Researcher: The binder covers a patch of strands and adjoining loops on a DUF2147 domain-containing protein from the Sinorhizobium/Ensifer group.

The target sequence is: MKIVIRRMMMATAVMLLTTGAAHADPIEGDFRTPKTGATAKVAACGASFCMTYTSGAFNGKQFAAFASTGNGKYSGKLIDFTNGGKEYTGKAEIAGSDIKVSGCVMGGLVCKDEIFKRL

The starting design, a 64-residue helical minibinder, is: SLEEARERLAAMPPERRRKFFRMWRRILRRNGRENAEEDFIRLARFARDNPEEFERSHREFFPD

Predicted starting complex, target first:
């Protein structure tokens, strides 16, 4: 009978110790949005992070898509469904366990900031 | 240009000019002075080309 040991090429346990370093981005999670009190989920969506309401009048509607720009900062598109779906230049940054989300006009010239409180 | 923007401001009704400068000070406070001239020109152009949206944005940013 041939030696079974020669077929033990399954020693690919490499990088199992590094899986603990591949965790969710700090922006991800569930938050309460202060403007309306509605909740929202922030989760990876391809190369971006999408924000979707999970309660309130716009439950199920995605209102933002941000890409990381480094150093806990993010930018992309933000939609205000309470204002006819007006699109803003969106920005976000990590603020401890919370995130600061900004809606800007004029290519980022004039902004309003909101702190999304992590649930 | 800066001169064109300043002339346009001088021709605005006083109340609209006050709203412009209130918004301008917010921009300076948040963005700093590094690109102040460009930011001023951008705001003046926006207020000229989008008067209704400027009023709505001002009301949104200064609700009182």
């Amino acid at each position: 009978m041939k030696i079974v040991i020669r077929r033990m090429m399954m020693a690919t346990a490499v990088m199992l110790l590094t899986t603990g370093a591949a965790h969710a981005d700090p922006i991800e999670g569930d938050f309460r949005t202060p403007k309306t009190g509605a909740t929202a989920k922030v989760a990876a969506c391809g190369a971006s992070f999408c924000m979707t309401y999970t309660s309130g009048a716009f439950n199920g509607k995605q209102f933002a898509a941000f890409a990381s720009t480094g150093n806990g900062k993010y930018s992309g598109k933000l939609i205000d469904f309470t204002n006819g779906g007006k699109e803003y230049t969106g920005k976000a940054e990590i603020a401890g366990s919370d995130i600061k989300v900004s809606g800007c006009v004029m290519g980022g010239l004039v902004c309003k900031d909101e702190i999304f409180k992590r649930l | 240009s800066l001169e064109e923007a300043r002339e346009r401001l001088a021709a605005m009704p006083p109340e609209r000019r006050r709203k412009f400068f209130r918004m301008w000070r917010r921009i300076l406070r948040r963005n700093g002075r590094e690109n102040a001239e460009e930011d001023f020109i951008r705001l003046a152009r926006f207020a000229r080309d989008n008067p209704e949206e400027f009023e709505r944005s001002h009301r949104e940013f200064f609700p009182d």

How do they meet?

Modeller: Binder helices 2, 3 and 4 surround the target's hydrophobic Met106, Leu109 and Val110, with its charged Lys86 and Asp113 on the flanks. Every structure and outcome here is computed, with no assay behind it. Each trial edits the binder and is compared with the template, the best design so far.

Researcher: How would you characterise Arg26→Ile?

Modeller: Predicted binding is impaired, so the template stays. Arg26, on helix 2, hydrogen-bonds to the backbone of the target's Cys111. Isoleucine's side chain cannot donate that bond, which may explain why the variant has no reliable placement on the target.

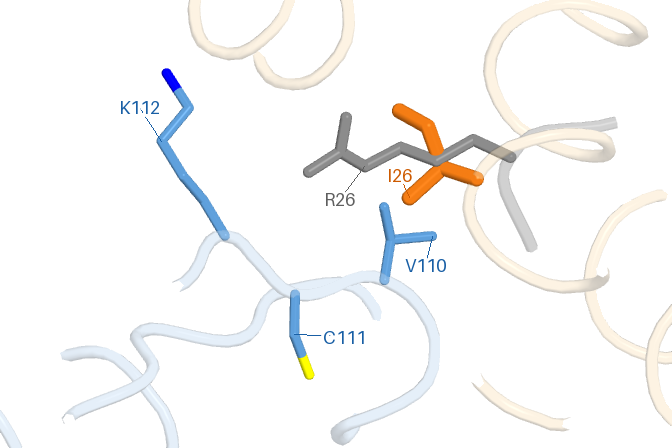
Arg26→Ile near the target's Val110, Cys111 and Lys112, with the old side chain gray, the new one orange and target residues blue. These views use one predicted model apiece and draw its polar contacts as dashes; some don't hold up in repeat predictions, and the text doesn't count them.

Researcher: Which way does binding move with Ile27→Asp + Arg30→Tyr + Arg42→Lys?

Modeller: Downward, in the prediction, and the docking becomes uncertain. In the template, Ile27 rests against the target's Leu109 and Val110, Arg30 forms a salt bridge with its Asp113, and Arg42 on helix 3 leans on Leu109. Burying a charge or losing the bridge could hurt, but the edits cannot be separated.

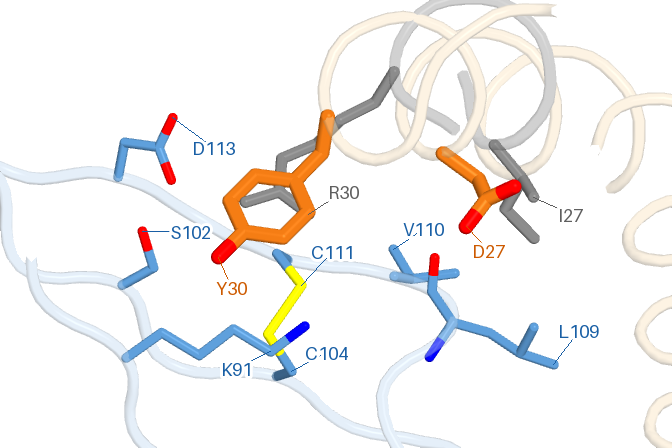
Ile27→Asp and Arg30→Tyr near the target's Leu109, Val110, Cys111 and Asp113.

Researcher: Does Arg30→Tyr + Ser57→Lys + Glu60→Arg gain or lose affinity?

Modeller: It loses a great deal of predicted affinity, with no trustworthy pose. Tyrosine again removes the charge that pairs with Asp113. On helix 4, Ser57 grazes the target's Lys86 and Glu60 hydrogen-bonds to its Tyr88. Positive charges so near Lys86 may be repelled, though no edit is isolated.

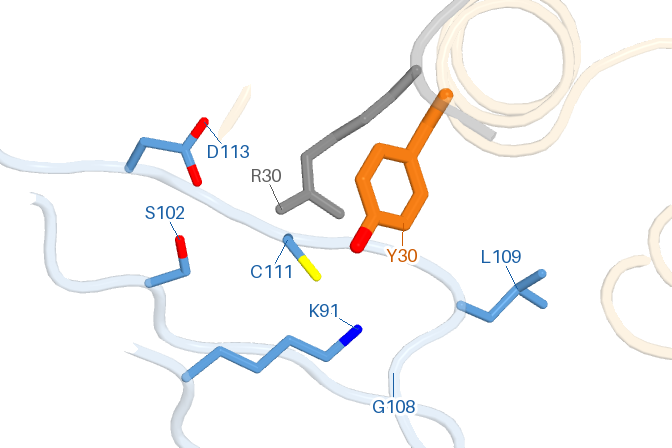
Arg30→Tyr near the target's Cys111 and Asp113, with the variant laid onto the earlier design's pose.

Researcher: True or false: Phe46→Glu would outperform the template.

Modeller: False, it is predicted to underperform. Phe46, on helix 3, lies against the target's Met106, and the glutamate variant cannot be placed with confidence. A carboxylate is probably a poor cover for that greasy side chain.

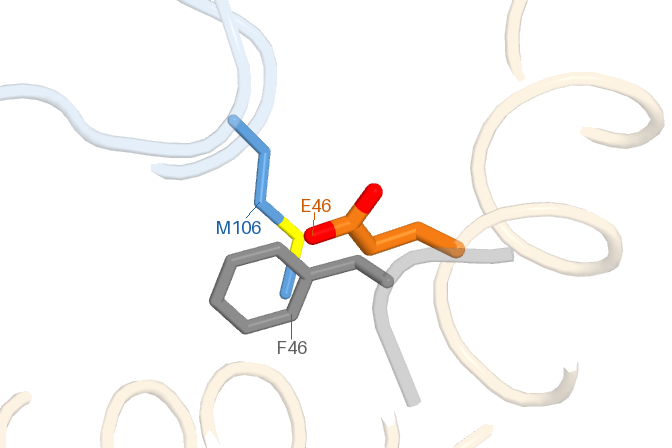
Phe46→Glu beside the target's Met106.

Researcher: Is Leu28→Val + Asn35→Arg + His58→Phe favourable or unfavourable?

Modeller: Favourable for predicted binding, and it becomes the template. These positions, on helices 2, 3 and 4 respectively, make no lasting target contact before or after, so their contacts do not explain the gain.

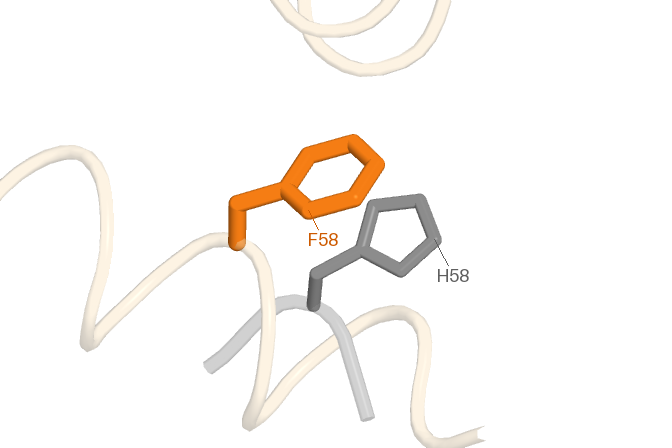
His58→Phe, with no target residue close enough to draw.

Researcher: What is the outcome of Phe54→Tyr + Glu60→Asp + Phe61→Asn?

Modeller: Modelled binding is severely impaired, with no dependable pose. All sit on helix 4. In this template Phe54 touches the target's Met106, Glu60 pairs with Lys86 and bonds to Tyr88, and Phe61 covers Val105, Val110, Cys111 and Lys112. A shorter acid and a small amide plausibly cannot span those surfaces, but the blame cannot be divided.

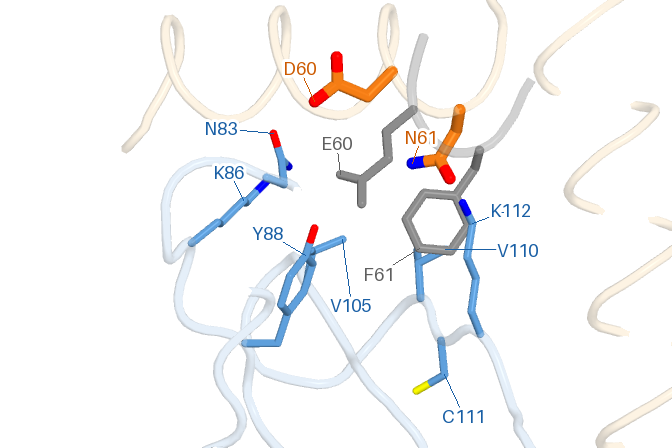
Phe61→Asn and Glu60→Asp near the target's Lys86, Tyr88, Val105 and Val110, with the variant laid onto the earlier design's pose.

Researcher: Does Phe21→Tyr shift binding in either direction?

Modeller: No real change is predicted, and the template is kept. Neither ring at this helix 2 position engages the target, so the added hydroxyl seems to matter little.

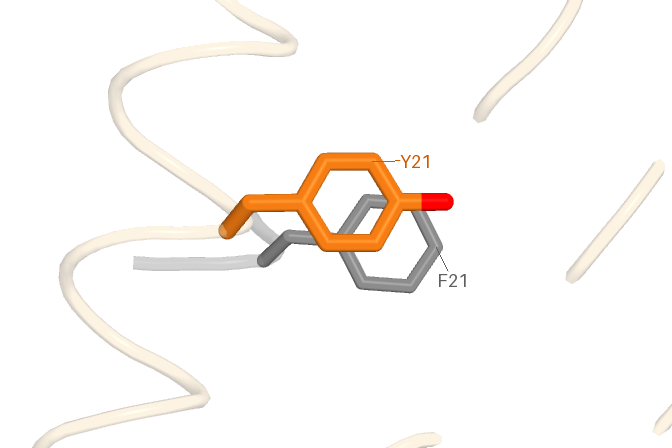
Phe21→Tyr, with no target residue near enough to show.

Researcher: Is affinity gained or lost with Ser57→Asp?

Modeller: It gains predicted affinity and is carried forward. Serine only brushes the target's Val105 and Met106. Aspartate sits against both and forms a salt bridge with Lys86, a likely source of the gain. Nearby, the binder's Glu60 adds a hydrogen bond to Asn83, Phe61 reaches Tyr88, and Phe62 meets Val110.

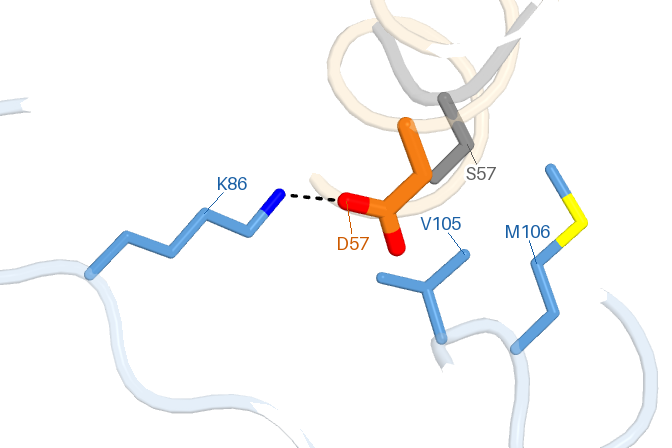
Ser57→Asp beside the target's Lys86, Val105 and Met106.

Researcher: Would Leu43→Phe + Phe62→Gly outperform the template?

Modeller: No, it is expected to underperform. Phenylalanine at 43, on helix 3, touches the target's Met106 and Leu109 just as leucine does. Glycine in the tail gives up Phe62's contact with Val110. That loss, added flexibility or crowding at 43 might outweigh the contacts Arg26 and Asp57 gain.

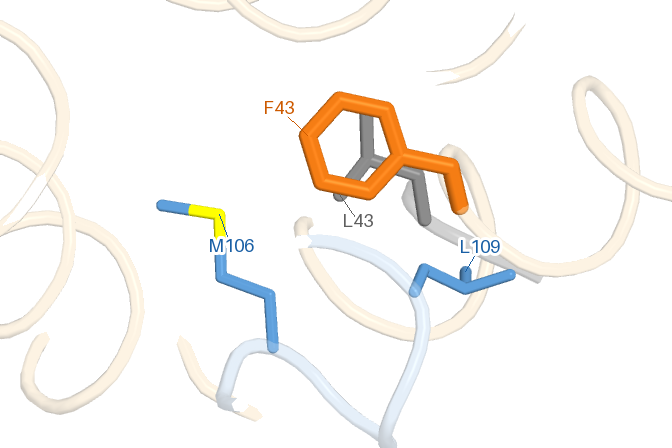
Leu43→Phe beside the target's Met106 and Leu109.

Researcher: Is Arg8→Glu favourable?

Modeller: It is predicted to be unfavourable. Position 8, on helix 1, stays clear of the target with either residue. Yet Glu60 loses the target's Asn83, Phe61 loses Tyr88, and Phe62 loses Val110. The charge reversal may act indirectly through the binder's fold.

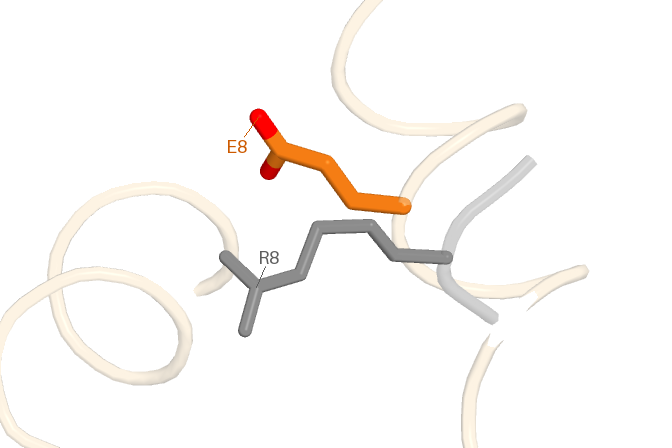
Arg8→Glu, with the old binder laid onto the new pose and no target residue close enough to draw.

Researcher: How does Glu7→Arg + Ala47→Val fare?

Modeller: Computed binding improves, making this the template. Neither position 7 on helix 1 nor 47 on helix 3 holds a target contact in either design. Contacts offer no explanation, and neither edit can be credited alone.

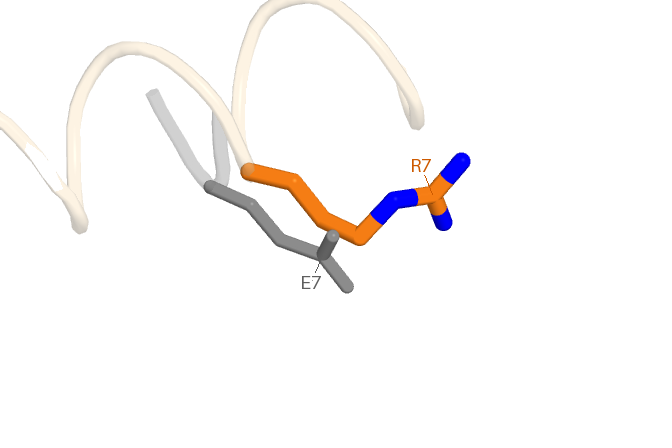
Glu7→Arg, with no target residue within drawing range.

Researcher: In which direction does Met23→Val + Glu37→Pro take binding?

Modeller: Upward, by prediction, and both edits are kept. On helix 2, Met23 touches the target's Met106 and Val110, while the smaller valine keeps only Met106. The binder's Arg26 now meets Val110, Phe46 reaches Gly107, and Asp57 bonds to Met106's backbone, although Arg30, Asp39 and Arg42 each give up a contact. Valine may allow a better seating, but Pro37, away from the target on helix 3, could also contribute.

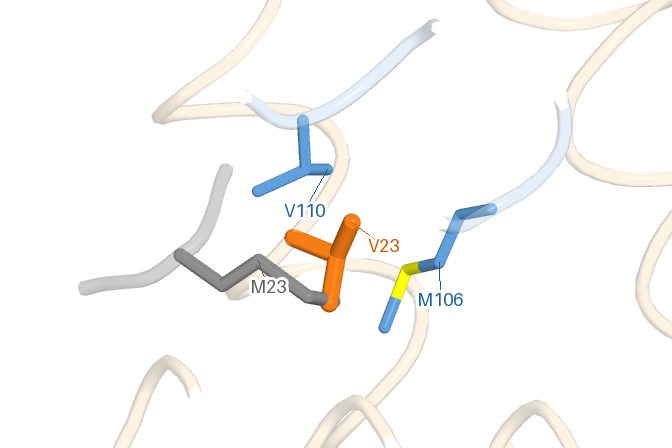
Met23→Val beside the target's Met106 and Val110.

Researcher: Does Asp57→Ile gain or lose affinity?

Modeller: It loses heavily in predicted affinity. Isoleucine still touches the target's Val105 and Met106, but forfeits the Lys86 salt bridge and the hydrogen bond to Met106's backbone, and contacts shift elsewhere. This suggests that the position needs polar interactions as well as packing.

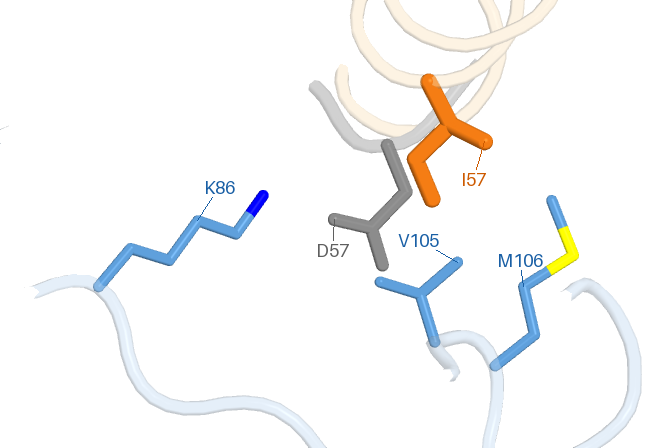
Asp57→Ile beside the target's Lys86, Val105 and Met106.

Researcher: True or false: Asp57→Glu + Phe61→Ile would beat the template.

Modeller: False, it is predicted to fall far short. Glutamate keeps aspartate's interactions. Isoleucine at 61 retains the target's Val105 and Val110 and adds Met106, but loses Tyr88, Cys111 and Lys112. Arg26 also loses its hold on Val110 and Cys111. The missing ring is the likelier cause, though glutamate is not tested alone.

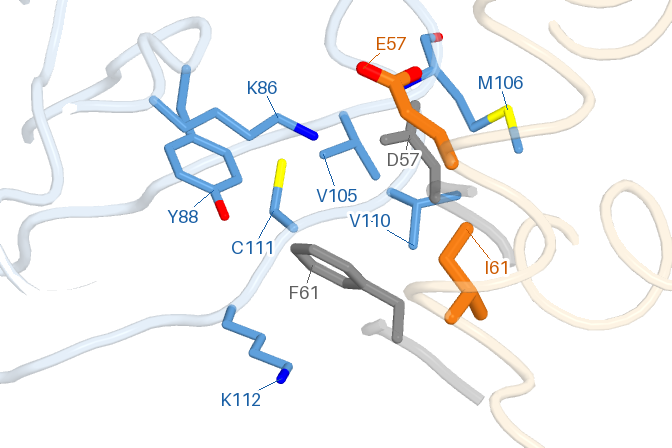
Phe61→Ile and Asp57→Glu near the target's Lys86, Tyr88, Val105, Val110 and Lys112.

Researcher: Is Ile27→Leu + Phe58→Trp favourable or unfavourable?

Modeller: Unfavourable, as modelled. Leucine keeps the target's Leu109 but misses Val110, and Arg26 loses Val110 too, while Arg30 takes over its bond to Cys111's backbone. Either ring at 58 only skims Met106. Isoleucine's branching may fit better at 27, though tryptophan could share the blame.

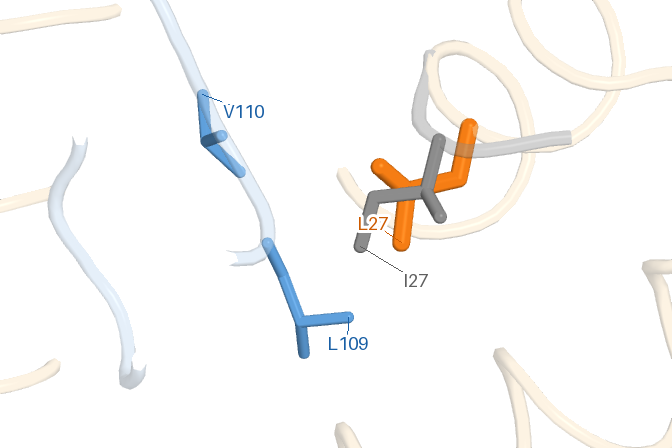
Ile27→Leu beside the target's Leu109 and Val110.

Researcher: How would you describe the result of Leu2→Val + Val23→Leu + Asp57→Ser?

Modeller: Predicted binding is greatly impaired. Position 2, on helix 1, is off the interface. Leucine at 23 adds contact with the target's Val110, while Arg26 loses Val110 and Cys111. Serine gives up the Lys86 bridge and the Met106 backbone bond. That fits aspartate's earlier advantage over serine, although the other edits may add to the drop.

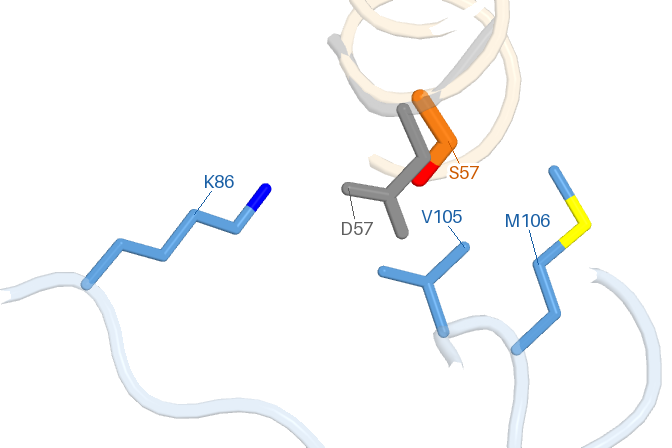
Asp57→Ser beside the target's Lys86, Val105 and Met106.

Researcher: Does binding move up or down with Asp39→Asn + Asn50→His?

Modeller: Neither; the prediction is about level, so the template stands. Asn39, on helix 3, sits closer against the target's Leu109 than aspartate does, and loop position 50 stays out of contact. Arg42 gains a bond to Gly107's backbone while Asp57 loses its bond to Met106's, perhaps an even trade.

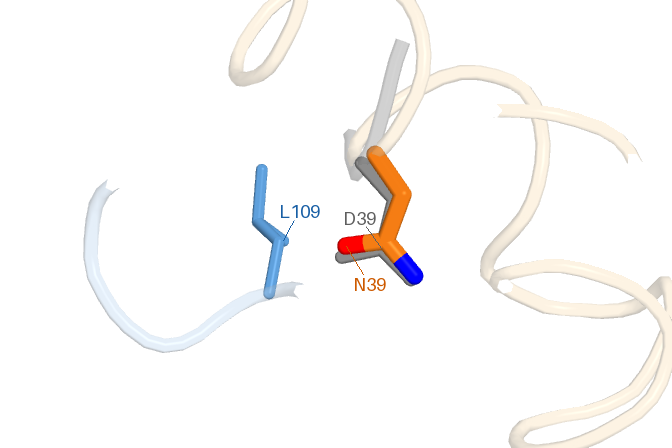
Asp39→Asn beside the target's Leu109.

Researcher: Is Glu60→Asn a gain or a loss in affinity?

Modeller: A large predicted loss. Glutamate pairs with the target's Lys86, and both hydrogen-bonds to and rests against its Tyr88. The shorter, neutral asparagine keeps no stable target contact. Charge and reach probably both matter, though this edit changes them together.

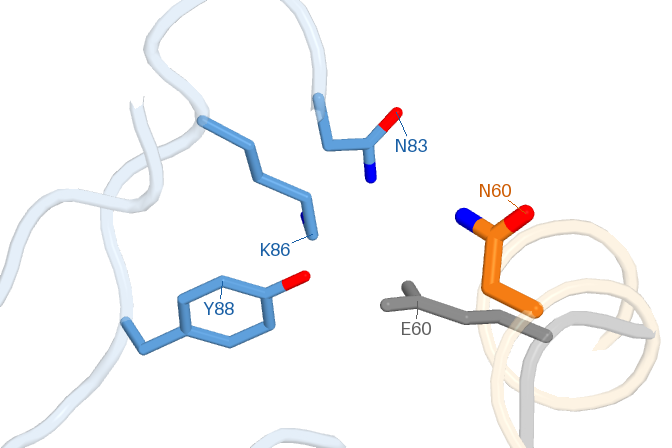
Glu60→Asn near the target's Asn83, Lys86 and Tyr88.

Researcher: Would Ile27→Trp outperform the template?

Modeller: No, it is expected to underperform. Like leucine, tryptophan keeps the target's Leu109 and misses Val110. Asp39 and Leu43 gain contacts, but Arg26 loses Val110, Phe46 loses Gly107, and Asp57 loses its backbone bond. The site seems to depend on shape more than on hydrophobic bulk.

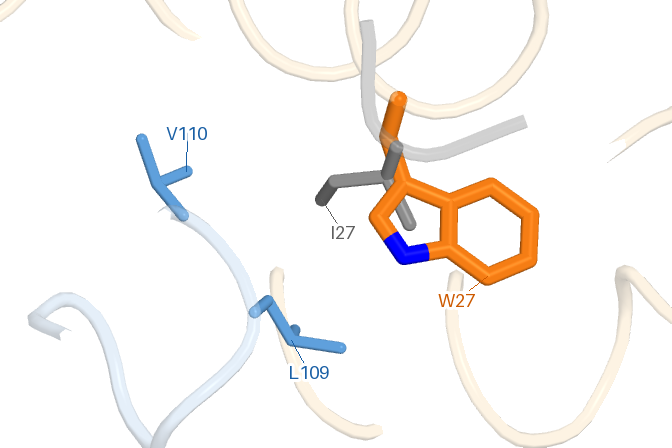
Ile27→Trp beside the target's Leu109 and Val110.

Researcher: Which design is best overall?

Modeller: The one carrying Glu7→Arg + Met23→Val + Leu28→Val + Asn35→Arg + Glu37→Pro + Ala47→Val + Ser57→Asp + His58→Phe. It is predicted to bind far better than the start, with a confidently modelled interface.

Its sequence is: SLEEARRRLAAMPPERRRKFFRVWRRIVRRNGRERAPEDFIRLARFVRDNPEEFERDFREFFPD

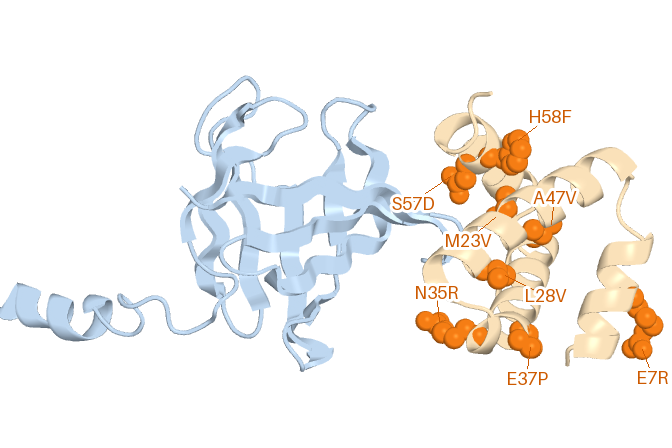
The whole final complex, with the target pale blue, the binder pale orange and side chains that differ from the start as orange spheres.

Researcher: What does this target want from a binder?

Modeller: The predictions favour acids facing its Lys86: binder Asp57, which also bonds to Met106's backbone, and Glu60, which also reaches Tyr88. They favour hydrophobic cover for its Val105, Met106, Leu109 and Val110, supplied by binder Val23, Ile27, Leu43, Phe46, Phe54 and the broad ring of Phe61. Binder Arg26 supplies a hydrogen bond to the target's Cys111 backbone, and Arg30 a positive partner for Asp113.

Single edits argue against removing the acid at 57 or 60, putting a charge at 46, enlarging 27 to tryptophan, or replacing Arg26 with a hydrophobe. Support for Val23, Arg30, Leu43, Phe54 and Phe61 is less direct, since they change only alongside other edits. Even away from the interface, the predictions favour care with charge reversals such as Arg8→Glu.